Shaping an antibody interface against a small Rhodococcus protein

We start with an antibody Fv that sits across a largely helical face of its target, with the light chain also reaching a strand. The target is the uncharacterized 11.0 kDa protein in the thcB-thcC intergenic region of Rhodococcus erythropolis. All structures and binding effects here are computed, so experiments might tell a different story.

The target sequence: MYRVTIVYNHPADPAAFDEHYSSKHVPLVQQIPSVKRFAAGKCDSLDGNPPSAYALAQLYFESKAEAGQAFASPEGQNAAADVANFASGGVTMLFTDEETVLP

The starting design: VH: EVQLVQSGAEVKKPGASVKVSCKASGYTFTKYFIHWVRQAPGQGLEWIGGINLDGDTTVYRRKFQGRVTMTADTSTSTVYMELSSLRSEDTAVYYCARYDGPYDLDVWGQGTLVTVSS VL: DVQVTQSPSSLSASVGDRVTITCRSSQSVTNYNFLNSLSWYLHKPGKAPQLLIYEISKRASGVPDRFSGSGSGTDFTLTISSLQPEDFATYYCMQDFFMQFTFGQGTKVEIK

Computed backbone of the complex, before any changes:
């Protein structure tokens, strides 16, 4: 599977981030074509220190070509444009051709 | 032929609002963002914001948040940009432009001169 | 906030000259992610801006092959291999970062 990881840095207002993400952003992401799995969560740490990022999301596609087409679609562009409305700390996107090593 | 045609020049006083229109033709209007870019006299290009009409999503540059509103009328394939609480530094040529993913801002309107003077 | 700086701010050149304009961004460009890309525009007084180069190095439809873009990371270049009379204009680079657009300050190319 082709995986797109979105890493959200710590925002200026975490409560505003959470509200906008759940009420506005998630519905936009759900409209993106060809997504096989969408998962997201806030980051944690094993040692009690603040994690290096605030949250991350993962989108799964069958191929790199499908991911590219999905982000080029109107729905993909809607979701991308909305990132500026809540992600004040910035974002990083990572692209992985994921291989299952242990099912 | 893909075209963006804007409304005519406007003269406004400080504190007023202006609403500039951008009419699209030659493509599926609801599938693309329309963005607004301005150029004040002697200055470079400055992005203001954009609207995606299929999802009713807007994005505004932080500098303009609270003063700018973008709307669309799908029945006429027209986007509107309204800028309120005008100041003399808002005097500029305002352009609309179509965003097409890989191509960025591929098609531009002819520009609308907005003059803010007392 | 993304910052984009062009160099030079102006230059004088003759028809037939090779012209090079540079662009530097505070935000690295990923190249194969159009949500983070760099493009170049031409702008003449009284006319609308015109897209020249998208995705760092790809010429827009109808743009002559004398225009080329290159670069990676934070540093980018527009090259005009043989300047023509119609090429006297102001040139802008722009970074698209998640539909937050940042233009360089522009480079005015004038006739010598």
């Amino acid at each position: 599977m082709y995986r797109v990881t979105i890493v959200y840095n710590h925002p200026a207002d975490p409560a505003a981030f959470d509200e906008h993400y759940s009420s506005k952003h998630v519905p936009l992401v759900q409209q993106i074509p060809s997504v096989k799995r969408f998962a997201a969560g806030k980051c944690d740490s094993l040692d009690g220190n603040p994690p290096s990022a605030y949250a991350l999301a993962q989108l799964y596609f069958e191929s790199k070509a499908e991911a590219g087409q999905a982000f080029a679609s109107p729905e993909g562009q809607n979701a991308a444009a909305d990132v500026a409305n809540f992600a004040s700390g910035g974002v990083t996107m990572l692209f992985t051709d994921e291989e299952t090593v242990l099912p | 032929e893909v075209q963006l045609v804007q409304s005519g020049a406007e003269v406004k006083k400080p504190g007023a609002s202006v609403k500039v229109s951008c009419k699209a033709s030659g493509y599926t209007f609801t599938k693309y963002f329309i963005h607004w870019v301005r150029q004040a006299p002697g200055q470079g290009l400055e992005w203001i914001g954009g609207i995606n009409l299929d999802g009713d999503t807007t994005v505004y540059r932080r500098k303009f948040q609270g003063r700018v509103t973008m709307t669309a009328d799908t029945s006429t394939s027209t986007v509107y940009m309204e800028l309120s609480s005008l100041r003399s530094e808002d005097t500029a040529v305002y352009y609309c432009a179509r965003y097409d993913g890989p191509y960025d801002l591929d098609v531009w309107g002819q520009g609308t001169l907005v003059t803010v003077s007392s | 906030d993304v910052q984009v700086t062009q160099s030079p701010s102006s230059l004088s050149a003759s028809v037939g000259d090779r012209v090079t304009i540079t662009c530097r961004s505070s935000q690295s460009v990923t190249n194969y992610n159009f949500l983070n890309s760099l493009s170049w525009y031409l702008h003449k007084p009284g006319k609308a801006p015109q897209l020249l180069i998208y995705e760092i190095s790809k010429r827009a439809s109808g743009v002559p092959d004398r225009f080329s873009g290159s670069g990676s990371g934070t540093d980018f270049t527009l090259t005009i291999s043989s300047l023509q009379p119609e090429d006297f204009a102001t040139y802008y680079c722009m970074q698209d970062f998640f539909m937050q657009f940042t233009f360089g300050q522009g480079t005015k190319v004038e006739i010598k």

Numbering runs sequentially along each chain, with no antibody scheme. Heavy-chain Phe33, Asn52 and Tyr99 gather around target Gln77, Asn78 and Ala81. Light-chain Phe34, Leu35 and Phe98 cover a hydrophobic patch that includes target Phe71, Val83, Val91 and Met93. Each trial is compared with the parent, meaning the best design so far.

The first trial is light-chain Phe98Asn, replacing a ring that rests against target Val83, Val91 and Met93. By the model, this design is far less likely to bind. It has no reliable pose to inspect, but a small polar amide is probably a poor partner for three greasy side chains.

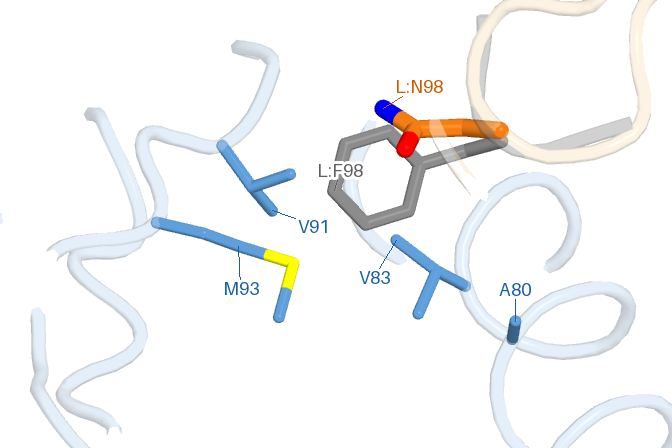
Light-chain Phe98Asn, with the old side chain gray, the new one orange, and target Ala80, Val83, Val91 and Met93 blue. The close-ups each come from a single predicted structure, whose polar contacts are dashed; the text follows the consensus of the predictions, so the two can differ.

Next comes light-chain Gln100Trp, where the glutamine touches target Ala84. The substitution is expected to hurt. The complex cannot be placed with confidence, so it is only a guess that the bulky indole fits badly against the helix.

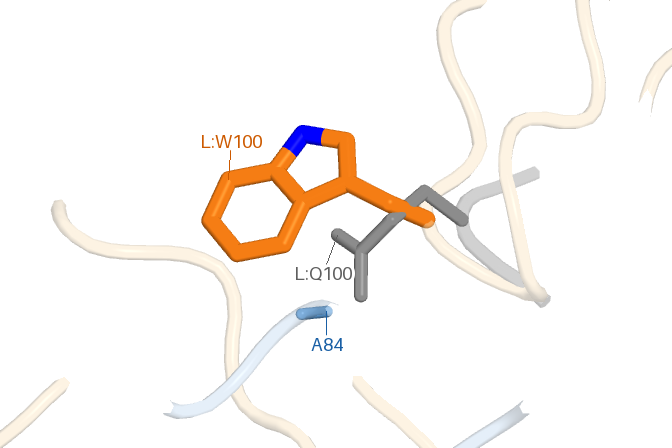
Light-chain Gln100Trp beside target Ala84.

Now take heavy-chain Pro102Tyr + light-chain Met99Ser. The proline has no consistent contact, while the methionine lies against target Gln77 and Ala81. The prediction is essentially unchanged, and the parent stays. The tyrosine reaches target Ala72, and the serine keeps only Ala81. Elsewhere, heavy-chain polar contacts both form and break, so gains and losses may cancel.

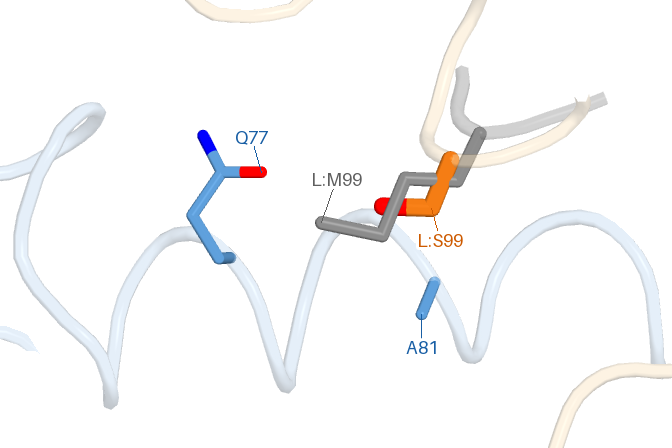
Light-chain Met99Ser with target Gln77 and Ala81.

Light-chain Phe98Leu returns us to the ring over target Val83, Val91 and Met93. This design is superior by the score and becomes the parent. Leucine keeps Val83 and picks up target Ala80, giving up the two strand residues. Set beside the asparagine result, this suggests that the site needs hydrophobic character, and that a compact branched group fits the helix better than a flat ring.

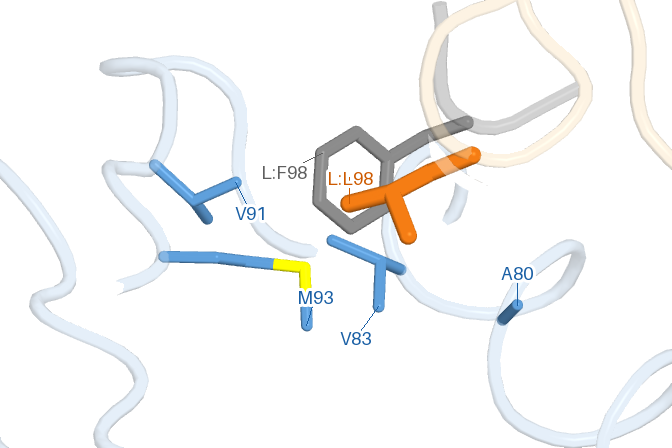
Light-chain Phe98Leu among target Ala80, Val83, Val91 and Met93.

In heavy-chain Phe33Trp + Pro102Tyr, the outgoing phenylalanine touches target Ala81 and the proline has no regular partner. The pair comes out level with the parent. Tryptophan spans target Asn78 and Ala81, and tyrosine meets Ala72. However, a backbone hydrogen bond to target Asn85 disappears and light-chain Leu98 leaves Ala80, perhaps offsetting the added packing.

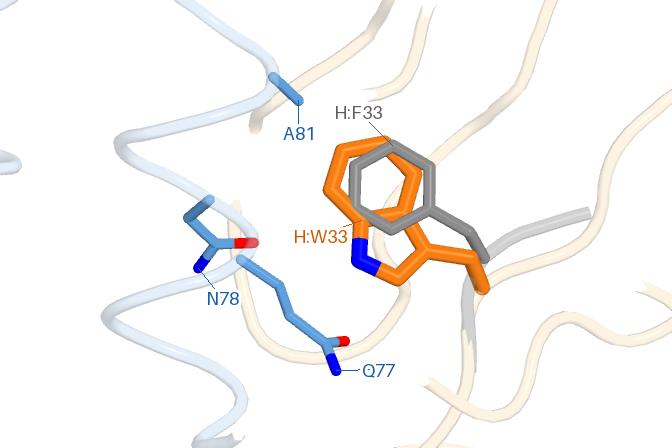
Heavy-chain Phe33Trp with target Gln77, Asn78 and Ala81.

Light-chain Met99Ser then appears alone, shortening the side chain that meets target Gln77 and Ala81. It is expected neither to help nor to hurt. Serine retains Ala81, while heavy-chain Tyr99 gains a hydrogen bond to Gln77. The methionine seems dispensable here, possibly because its neighbours compensate, but the parent keeps it.

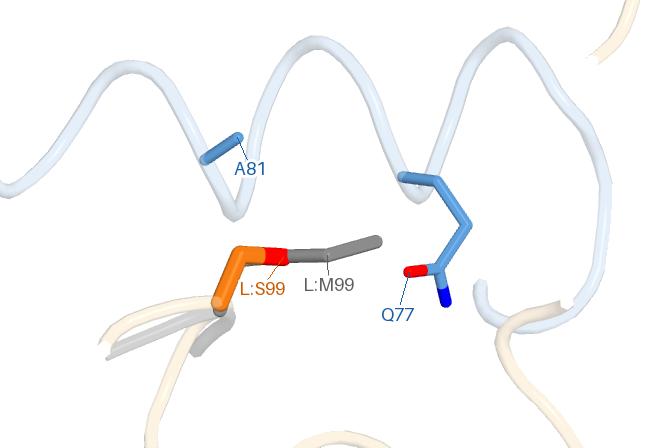
Light-chain Met99Ser beside target Gln77 and Ala81.

Consider heavy-chain Asp54Asn + light-chain Tyr32Asp. The original aspartate makes no lasting contact, and the tyrosine leans on target Lys64 and Phe95. Predicted binding stays about the same. The asparagine also finds no steady partner, and the new aspartate only grazes Phe95, with no salt bridge to Lys64. The tyrosine's packing may therefore contribute little.

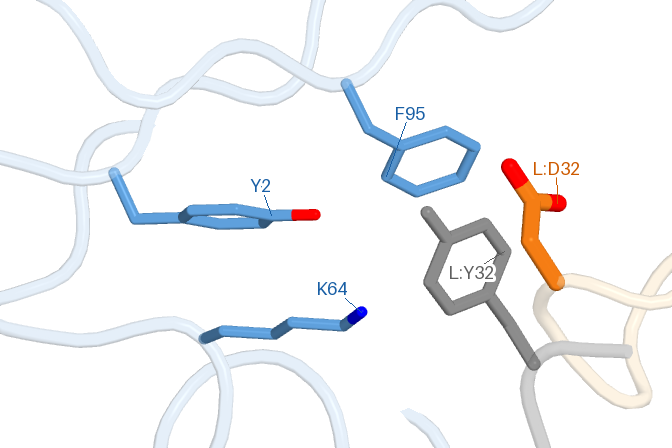
Light-chain Tyr32Asp with target Tyr2, Lys64 and Phe95.

Heavy-chain Phe33Trp + Tyr99Arg replaces two rings, which touch target Ala81 and Gln77 respectively. Together the substitutions are expected to help, and both are carried forward. Tryptophan covers target Asn78 and Ala81 and hydrogen-bonds to Asn78. Arginine hydrogen-bonds to Gln77, as does the backbone of light-chain Phe34. Offering donors to these two target amides plausibly explains the gain, although neither substitution is tested alone.

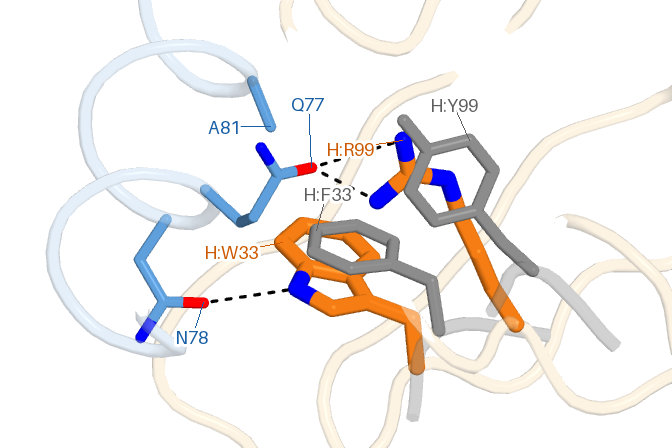
Heavy-chain Phe33Trp + Tyr99Arg with target Gln77, Asn78 and Ala81.

The following trial is heavy-chain Leu105Phe + light-chain Tyr32Asp. The leucine has no stable contact with the target, and the tyrosine now just brushes target Phe95. The result is inferior by the score. Aspartate sits against Phe95, the new phenylalanine does not engage the target, and heavy-chain hydrogen bonds to target Asn78 and Asn85 are lost. The larger residue at heavy-chain 105 might shift the loops indirectly, but we cannot separate the two effects.

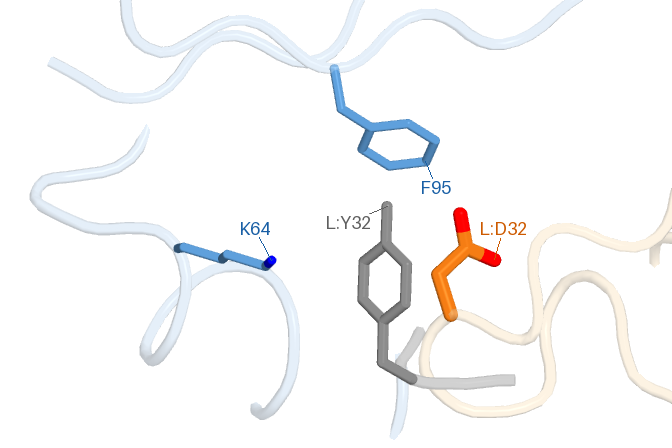
Light-chain Tyr32Asp near target Lys64 and Phe95.

With light-chain Leu35Ile + Gln100Tyr, we replace a leucine on target Phe71 and Met93 and the glutamine on target Ala84. By the model, binding is about as likely as before. Isoleucine keeps Phe71 and trades Met93 for Phe95, while tyrosine stays on Ala84. In this pairing, light-chain position 100 seems to accommodate a single ring, though the larger tryptophan fares poorly in its own trial.

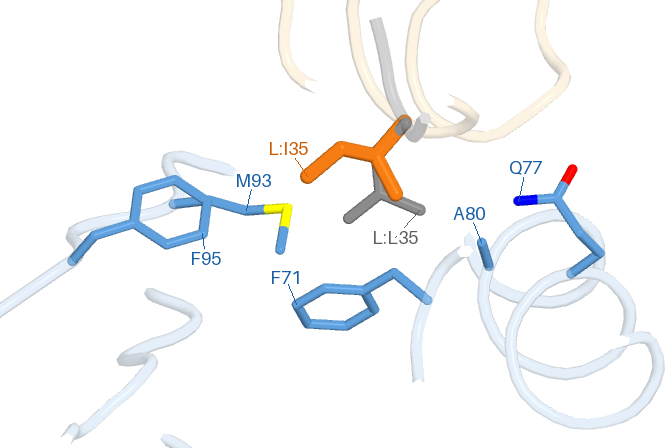
Light-chain Leu35Ile with target Phe71, Met93 and Phe95.

Light-chain Tyr32Trp + Leu35Ile changes that same leucine, along with the tyrosine that skims target Phe95. There is little to choose between this design and the parent. Tryptophan spreads over target Ala67, Gly68, Phe71 and Phe95, and isoleucine holds Phe71 and Met93. Hydrogen bonds to target Gln77 and Asn78 drop out, however, which may be why a broader footprint brings no predicted advantage.

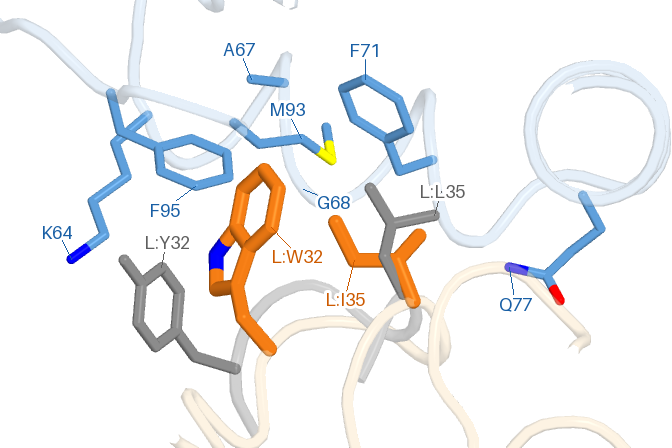
Light-chain Tyr32Trp + Leu35Ile with target Ala67, Gly68, Phe71, Met93 and Phe95.

Now we have heavy-chain Trp33Tyr + light-chain Phe34Pro. The tryptophan contacts target Asn78 and Ala81, hydrogen-bonding to the former. The phenylalanine touches target Ala72, and its backbone bonds to Gln77. The model makes this pair more likely to bind, so it becomes the parent. Tyrosine preserves the tryptophan's interactions, while proline preserves the phenylalanine's and adds target Phe71. Proline restricts the backbone and may steady the loop against the helix, but the credit belongs to the pair.

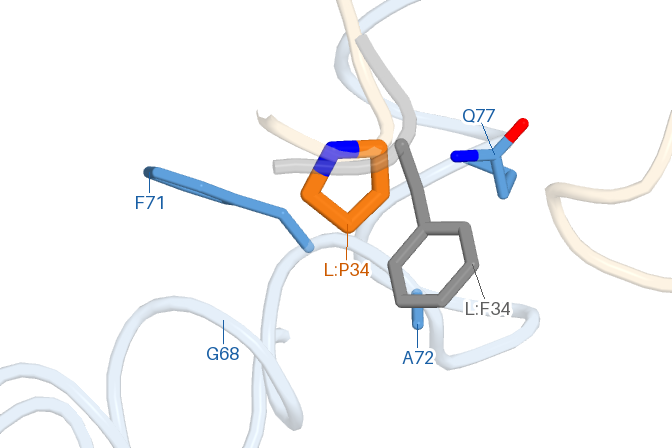
Light-chain Phe34Pro with target Gly68, Phe71, Ala72 and Gln77.

Heavy-chain Tyr33Leu puts a branched side chain where the tyrosine meets target Asn78 and Ala81. This is expected to hurt a great deal. Leucine makes no persistent contact, and light-chain Pro34 loses its backbone bond to target Gln77. Phenylalanine, tryptophan and tyrosine all reach the helix from here, so the likely requirement is the length and flat surface of an aromatic side chain.

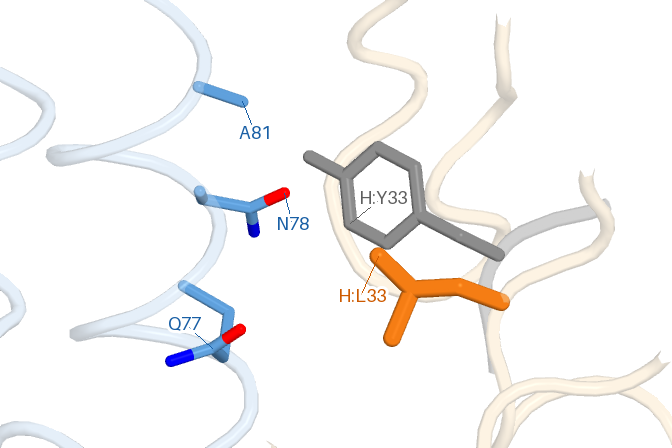
Heavy-chain Tyr33Leu with target Gln77, Asn78 and Ala81.

In heavy-chain Pro102Gly + light-chain Asn31Pro, the outgoing proline now rests on target Ala72, and the asparagine has no settled contact. The outcome is roughly a tie. Glycine only skims target Gln77, and the new proline finds no regular partner. Several nearby contacts rearrange, suggesting that the interface can absorb these two changes.

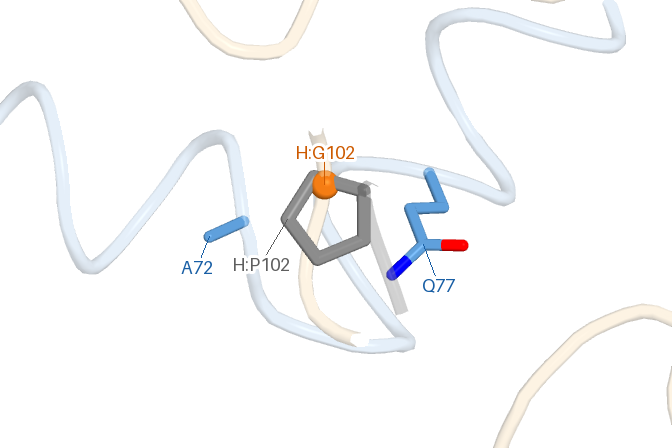
Heavy-chain Pro102Gly near target Ala72 and Gln77.

Light-chain Phe97Tyr adds a hydroxyl to a ring lying against target Val91. By the score, it is inferior to the parent. The tyrosine hydrogen-bonds to the backbone of Val91 in place of the packing, and further hydrogen bonds appear elsewhere. The contacts do not clearly explain the result, though stripping water from a hydroxyl may cost more than its new bond repays.

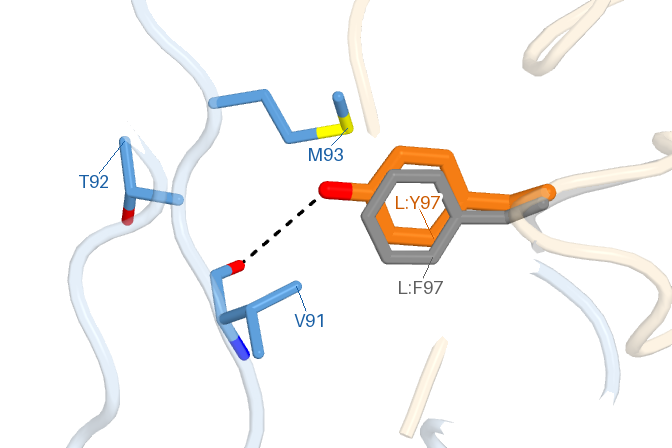
Light-chain Phe97Tyr beside target Val91, Thr92 and Met93.

Heavy-chain Pro102Tyr + light-chain Phe97Tyr alters the residues that touch target Ala72 and Val91 respectively. The model finds this design less likely to bind. The heavy-chain tyrosine keeps Ala72, and the light-chain one again bonds to the Val91 backbone. Meanwhile, light-chain Pro34 loses its bond to target Gln77, and heavy-chain Asp54 approaches target Glu75. Repulsion between those acids may contribute, although the light-chain substitution is already unfavorable alone.

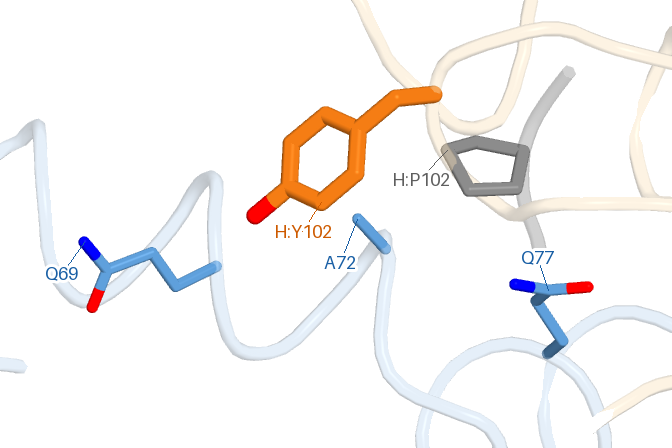
Heavy-chain Pro102Tyr with target Gln69, Ala72 and Gln77.

Light-chain Pro34Phe + Met99Gly replaces the proline that touches target Phe71 and Ala72 and bonds through its backbone to Gln77, together with the methionine on Gln77 and Ala81. The design is far inferior by the score, and no trustworthy pose emerges. Removing a proline and introducing a glycine could loosen two loops at once, but neither substitution can be blamed separately.

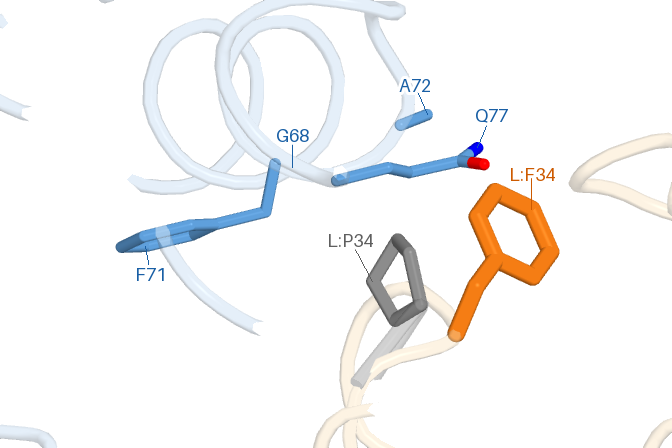
Light-chain Pro34Phe with target Gly68, Phe71, Ala72 and Gln77.

The best design overall therefore carries heavy-chain Phe33Tyr + Tyr99Arg and light-chain Phe34Pro + Phe98Leu. By the model, it is far more likely to bind than the starting design, and its interface is predicted with confidence.

Its sequence: VH: EVQLVQSGAEVKKPGASVKVSCKASGYTFTKYYIHWVRQAPGQGLEWIGGINLDGDTTVYRRKFQGRVTMTADTSTSTVYMELSSLRSEDTAVYYCARRDGPYDLDVWGQGTLVTVSS VL: DVQVTQSPSSLSASVGDRVTITCRSSQSVTNYNPLNSLSWYLHKPGKAPQLLIYEISKRASGVPDRFSGSGSGTDFTLTISSLQPEDFATYYCMQDFLMQFTFGQGTKVEIK

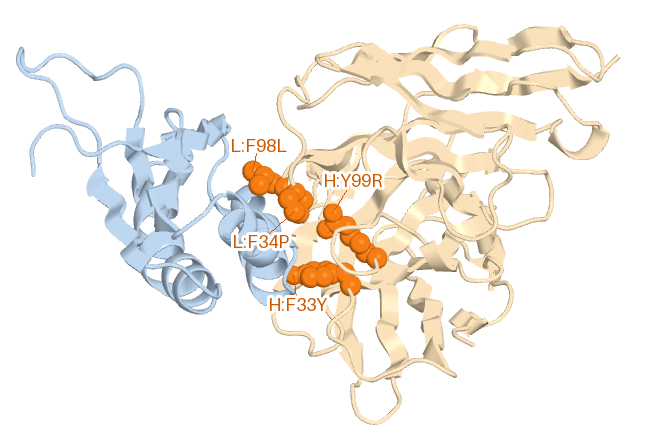
The whole final complex, with the target pale blue, the binder pale orange and the side chains that differ from the start as orange spheres.

So what does this target want? Around target Gln77, Asn78 and Ala81, the predictions favor aromatic packing combined with hydrogen bonds to the amides. That means a ring at heavy-chain 33, tyrosine in the best design, alongside arginine at heavy-chain 99. Over the hydrophobic patch they favor nonpolar light-chain residues: Pro34 on target Phe71 and Ala72, leucine or isoleucine at 35 on Phe71, Phe97 on Val91, and Leu98 on Ala80 and Val83. The gains involving heavy-chain Tyr33 and Arg99 and light-chain Pro34 come from paired substitutions, so their individual shares remain uncertain.

The predictions argue against leucine at heavy-chain 33 and, in the light chain, against asparagine at 98, tyrosine at 97, tryptophan at 100, and phenylalanine at 34 combined with glycine at 99. Larger rings at light-chain 32 or heavy-chain 102 show no benefit in the combinations tried, so the predictions favor a close chemical match at the central positions over simply covering more surface.